# Side-chain swaps in a minibinder against a DUF2147 domain-containing protein

The target was a DUF2147 domain-containing protein from Acetobacteraceae.

Target sequence: MGVCLSALSPAHLSLARAAGSAADDPIGIWTGTLVADRGICPETRAPSTLQIGAKRIAFTPADGAQTLHGTRDGAQGTFHAQLVLSDMNHKPFPMVFEARPSGDTMAGTYGTPRCRAHVVMTRPESHGLSHFLGH

Starting binder sequence: NKIIEEIYRLFKENRKPIIKIFKILKEKAKSMSDKTERRLDQLRLNFDELWVFIREEYLKLKQ

Computed backbone of the complex, before any changes:
Amino acid sequence: MGVCLSALSPAHLSLARAAGSAADDPIGIWTGTLVADRGICPETRAPSTLQIGAKRIAFTPADGAQTLHGTRDGAQGTFHAQLVLSDMNHKPFPMVFEARPSGDTMAGTYGTPRCRAHVVMTRPESHGLSHFLGH
Amino acid sequence: NKIIEEIYRLFKENRKPIIKIFKILKEKAKSMSDKTERRLDQLRLNFDELWVFIREEYLKLKQ
């Protein structure tokens, strides 16, 4: 028993002390750069946004007109969003996003039938929020 | 092939302004209907698929 506590020293304490970590406080706006990993993606890198509310979430994969909608999976602590469109052959074209808290960030994956991409999302700088709330 | 190269150039140069138009239209569509918003999402997908097609044809030509 005593030996295990030594192995949990500063690295674990830092993770435990991360007040406002993504798992504990997910509500709000998250931003990040969506980076293409595999397949044929429209862009290699694009700004993206995740908005997390109490019940619903919205993910915008490329600084643009499309928004994936979804909910939080309370049992798993993950977030899922989807938009299903049609391709030029009238077949389903699902666009799927999943995110999981990772320390102070949201680690996300995005996929379509042609493309796989990832994003590490962070909160915008708090000075804007302090300005809004502190006055 | 010269035609593919010219189409690629025109598409590449004009892609960002067109995406900006989609963003503006999406904002206006929020006050209209879910059906209109869905149609804009679909048009944006069609635009991206055309871009991918043109880019891939250009890359084949360069290889």

Every structure and binding outcome described here came from prediction, and none from measurement.

## 1. D48N, V52A and R55M

With D48N, V52A and R55M in the binder's second helix, the variant ranked far lower than the starting design and was discarded. Arg55 had hydrogen-bonded to the backbone of target Cys41 and Pro42, which methionine's side chain could not do. The smaller Ala52 lost valine's contacts with target Ile40 and Pro42 and met Arg114 instead, while Asn48 stayed against Pro42. A looser hold on this target loop was a plausible cause.

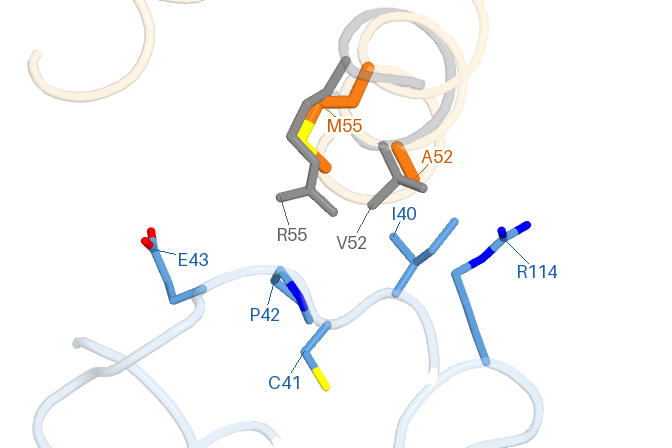
Close-up of R55M and V52A by target Ile40, Cys41, Pro42 and Arg114, with old side chains gray, new ones orange and target residues blue. Each close-up shows one of several predicted models, with close polar atoms joined by dashes; only those that persist from model to model count as bonds in the text.

## 2. R44E, R55K and E56D

R44E, R55K and E56D left predicted binding about the same, so the starting design stood. Lys55 retained the hydrogen bond to target Cys41, though not the one to Pro42, and Asp56 still lay against Ile40. Despite its reversed charge, Glu44 kept contact with target Gln66 and added Ala65.

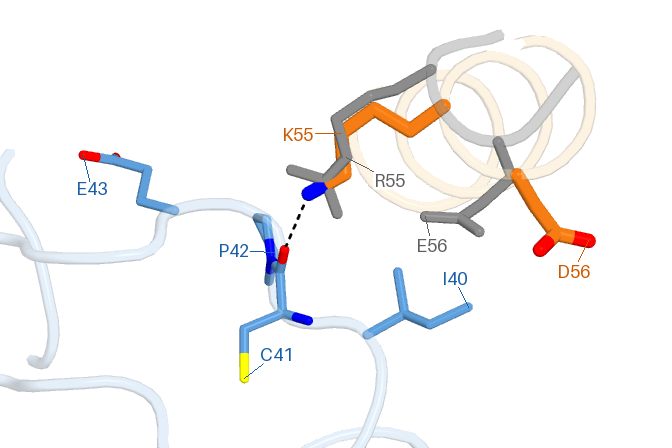
Close-up of R55K and E56D beside target Ile40, Cys41 and Pro42.

## 3. S31G, L40V and R55K

Predicted binding was stronger with S31G, L40V and R55K, and this variant became the best design so far. Binder positions 31 and 40 made no lasting target contact, and Lys55 reproduced both of arginine's backbone hydrogen bonds. Elsewhere, binder Asp41 gained a hydrogen bond to the backbone of target Thr67, Glu49 reached target Phe93, and Glu56 formed a salt bridge with target Arg114, although contacts with target Leu85 and Gln66 were lost. The gain may have reflected a small repositioning that could not be assigned to one swap.

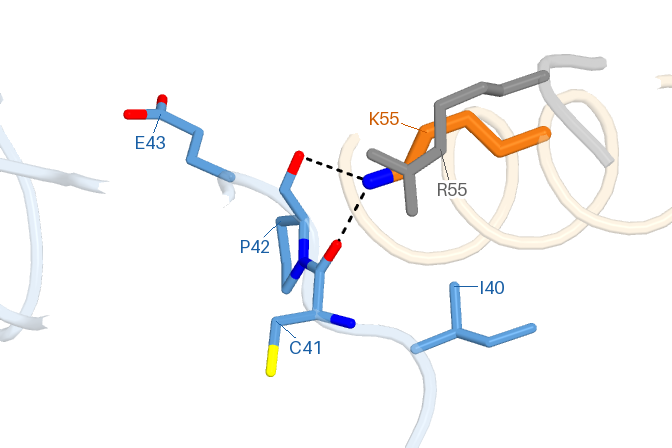
Close-up of R55K beside target Ile40, Cys41, Pro42 and Glu43.

## 4. K16E and F53D

The pair K16E and F53D was expected to enhance affinity, and both swaps were carried forward into the best design so far. Phe53 had only grazed target Arg114, whereas Asp53 formed a salt bridge with it, joining binder Glu49 and Glu56 around that positive charge. Binder Val52 also gained contact with Arg114, and Lys55 and Leu59 with target Ile40. The new bridge was the likeliest explanation, although K16E, which had no steady target contact, was not tested separately.

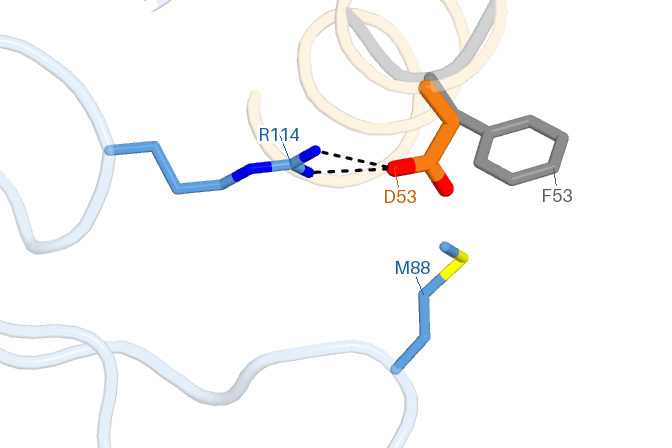
Close-up of F53D near target Arg114 and Met88.

## 5. I19L, E49Q and L59Q

Combining I19L, E49Q and L59Q made little difference to predicted affinity, and none was kept. Gln49 stayed against target Phe93 and replaced the salt bridge to Arg114 with a hydrogen bond, perhaps sufficient with two other binder acids nearby. Gln59 preserved the contact with target Ile40, and binder position 19 remained marginal.

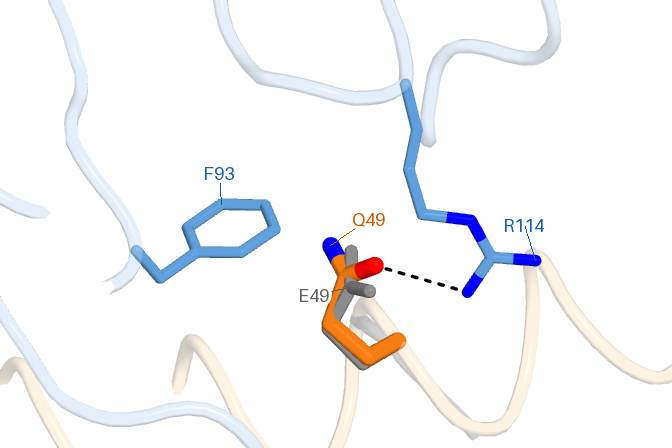
Close-up of E49Q with target Phe93 and Arg114.

## 6. R15E and K23R

Predicted binding was much weaker after R15E and K23R in the first helix, and the variant was dropped. Arg23 maintained lysine's salt bridge with target Asp63, though not its contact with Gly64. Glu15, however, lost the bridge to target Glu43 and placed like charges near each other, the more probable source of harm. Binder Trp51 also lost its hydrogen bond and packing with target Pro42.

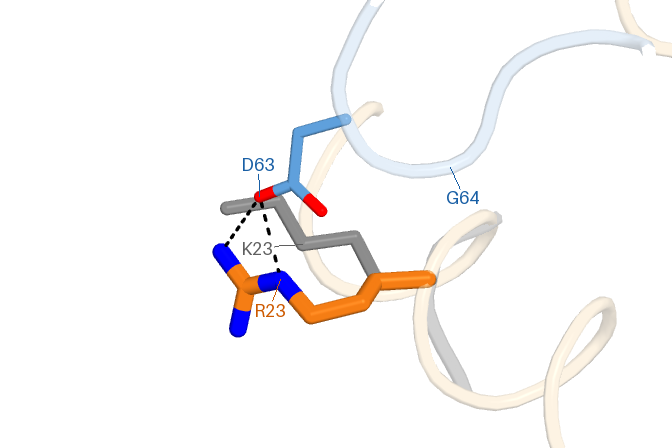
Close-up of K23R beside target Asp63 and Gly64.

## 7. N14I and E49Q

The variant carrying N14I and E49Q ranked level with the best design so far, which was retained. Neither residue at binder position 14 engaged the target consistently. Gln49 again rested on target Phe93 and hydrogen-bonded to Arg114, suggesting that a neutral polar group could serve there.

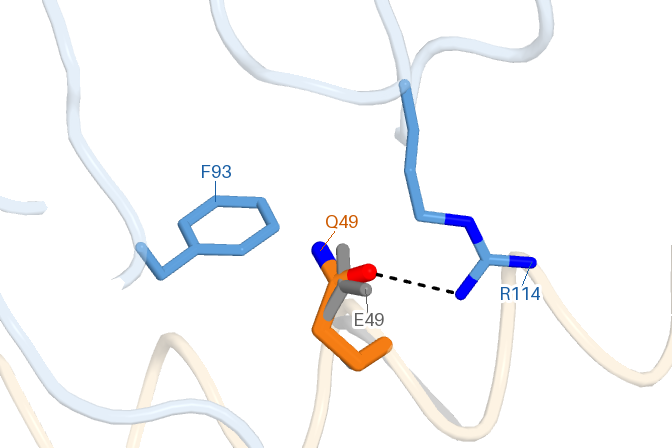
Close-up of E49Q near target Phe93 and Arg114.

## 8. R15Y and V52L

R15Y with V52L was expected to reduce affinity sharply and was not adopted. Tyr15 lay against target Glu43 but had no positive charge for a salt bridge. The larger Leu52 added target Cys41 to valine's contacts, while binder hydrogen bonds to the backbone of target Asp63 and Thr67 disappeared. The missing charge, crowding at position 52, or both could have been responsible.

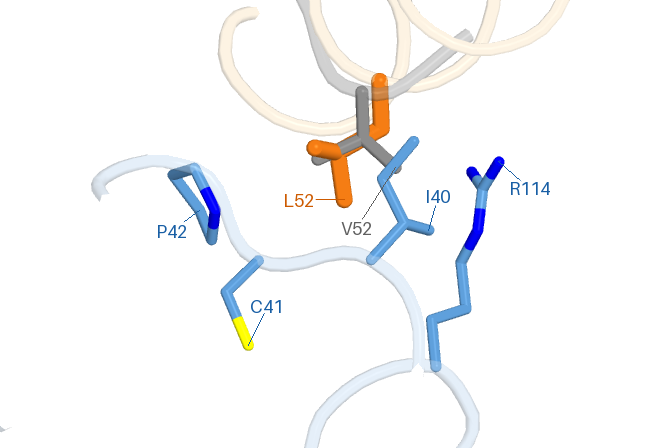
Close-up of V52L against target Ile40, Cys41, Pro42 and Arg114.

## 9. F11M and L59Q

Predicted affinity was essentially unchanged by F11M and L59Q, so neither was carried forward. Binder position 11 had no regular target partner before or after. Gln59 this time only brushed target Ile40, implying that leucine's packing near the end of the helix contributed little.

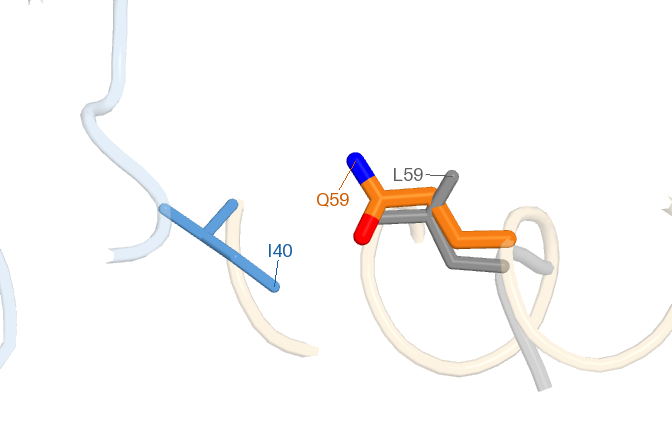
Close-up of L59Q near target Ile40.

## 10. R15H and D48L

With R15H and D48L the variant ranked lower and was set aside. The shorter, mostly uncharged His15 lost the salt bridge to target Glu43, a feature shared by every replacement of Arg15. Leu48 still touched target Pro42, but hydrogen bonds from binder Lys26 and Asp41 to target Thr67, and from Asp41 to Gln66, were lost. Either swap might have unsettled the fit.

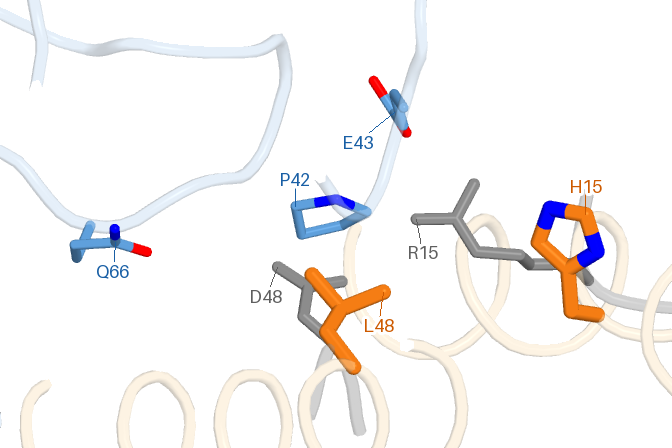
Close-up of D48L and R15H around target Pro42, Glu43 and Gln66.

## 11. I3L, E13K and E49Q

I3L, E13K and E49Q had no clear effect on predicted binding and were not kept. Binder positions 3 and 13 made no sustained target contact, even after the charge reversal at 13. Gln49 once more traded the salt bridge with target Arg114 for a hydrogen bond.

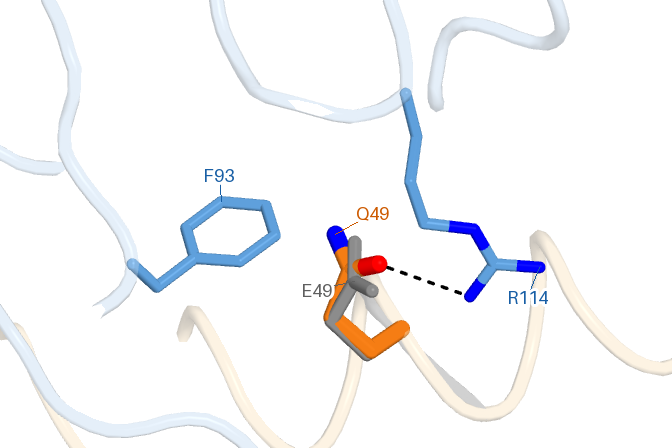
Close-up of E49Q beside target Phe93 and Arg114.

## 12. E5K, K28I and R39K

The rank held about steady with E5K, K28I and R39K, leaving the best design so far in place. None of these binder positions held a target contact in either form. Binder Gln42 stopped packing against target Ser86, at no evident cost.

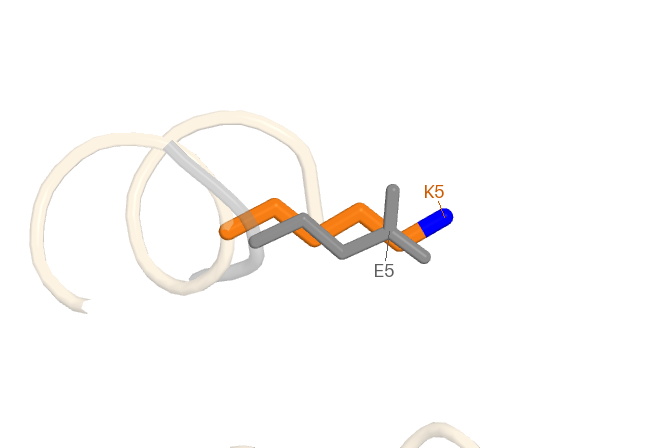
Close-up of E5K, with no target residue near enough to be drawn.

## 13. R38H and E49Q

After R38H and E49Q, predicted affinity was much as before, and the swaps were dropped. His38 remained against target Leu85 but gave up arginine's hydrogen bond to the backbone of Val84, which therefore appeared dispensable. Gln49 kept its usual partners, target Phe93 and Arg114.

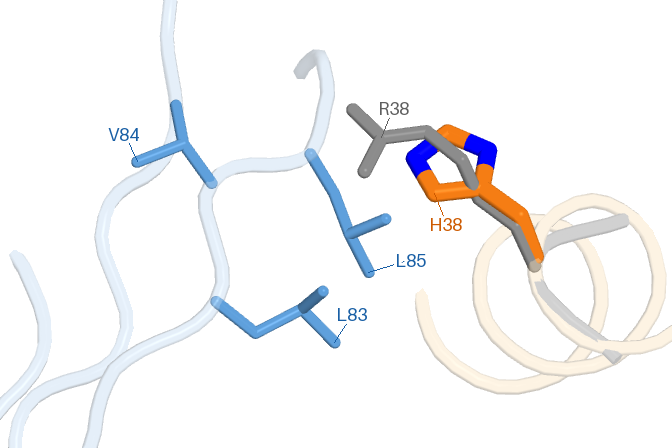
Close-up of R38H along target Leu83, Val84 and Leu85.

## 14. D48M, E49H and K55M

Predicted affinity was far lower with D48M, E49H and K55M, and the variant was rejected. Met55 again forfeited the backbone hydrogen bonds to target Cys41 and Pro42. His49 kept target Phe93 but, unlike glutamine, made no bond to Arg114. Met48 extended from target Pro42 to Glu43, while hydrogen bonds to target Gln66 and Thr67 vanished, as they had with Leu48. These combined polar losses probably outweighed the added packing.

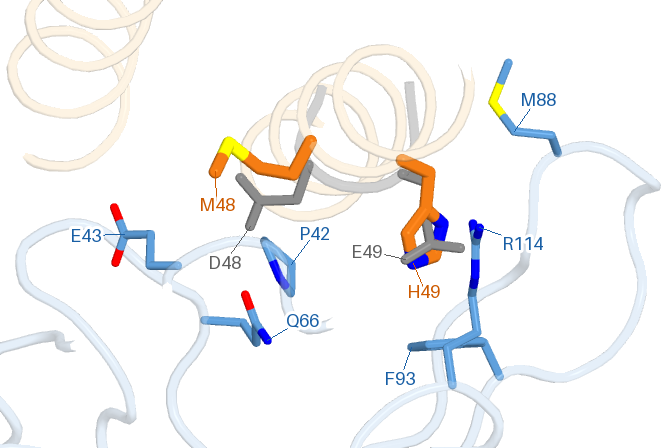
Close-up of E49H and D48M with target Pro42, Glu43, Phe93 and Arg114.

## 15. R38M and E56D

R38M and E56D produced a similar rank and were not adopted. Met38 lost the hydrogen bond to target Val84 and scarcely reached Leu83 and Leu85. The shorter Asp56 stayed on target Ile40 without bridging to Arg114, possibly tolerated because binder Glu49 and Asp53 still did so.

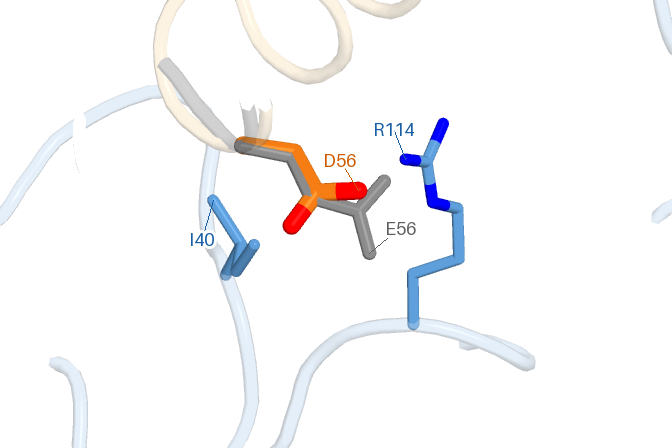
Close-up of E56D near target Ile40 and Arg114.

## 16. L45F, V52I and E56A

L45F, V52I and E56A made predicted binding much weaker and were discarded. Phe45 added target Asp87 to leucine's contacts with Leu85 and Phe93, and Ile52 added target Cys41. Ala56 lost the bridge to target Arg114 and most of its contact with Ile40, from which binder Leu59 also withdrew. Because Asp56 had lacked that bridge without penalty, extra bulk or poorer packing on Ile40 seemed the better explanation.

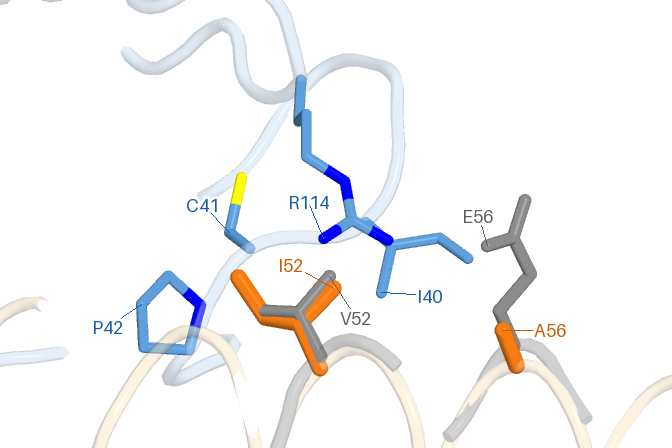
Close-up of V52I and E56A beside target Ile40, Cys41, Pro42 and Arg114.

## What the predictions favored

The best design overall was variant 4, which carried K16E, S31G, L40V, F53D and R55K. It ranked far higher than the starting design, and its interface was predicted with confidence.

Final binder sequence: NKIIEEIYRLFKENREPIIKIFKILKEKAKGMSDKTERRVDQLRLNFDELWVDIKEEYLKLKQ

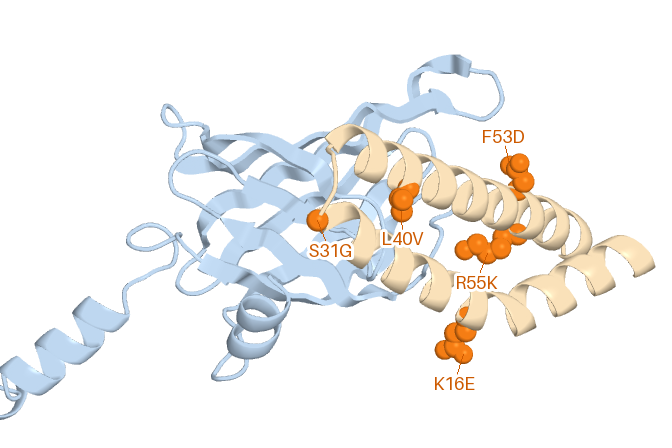
The whole final complex, with the target pale blue, the binder pale orange and side chains that differ from the start as orange spheres.

The predictions favored a close hold on the target loop from Ile40 to Glu43. On the binder, this meant arginine at 15 opposite Glu43, lysine or arginine at 55 to hydrogen-bond to the loop's backbone, and valine at 52, with Asp48 and Trp51 against Pro42. Target Arg114 was well served by an acidic cluster at binder positions 49, 53 and 56, which tolerated either glutamine at 49 or aspartate at 56.

Binder Leu45 covered the hydrophobic target residues Leu85 and Phe93, Lys23 paired with target Asp63, and Lys26 and Asp41 hydrogen-bonded to the target stretch from Ala65 to Thr67, although their individual importance remained unresolved. Binder positions 38 and 59 were permissive.

Since swaps always came in groups, the cautions were inferences. The predictions disfavored variants that removed the positive charge at 15, placed methionine at 55, replaced Asp48 or Val52, or combined a bulkier residue at 45 with alanine at 56.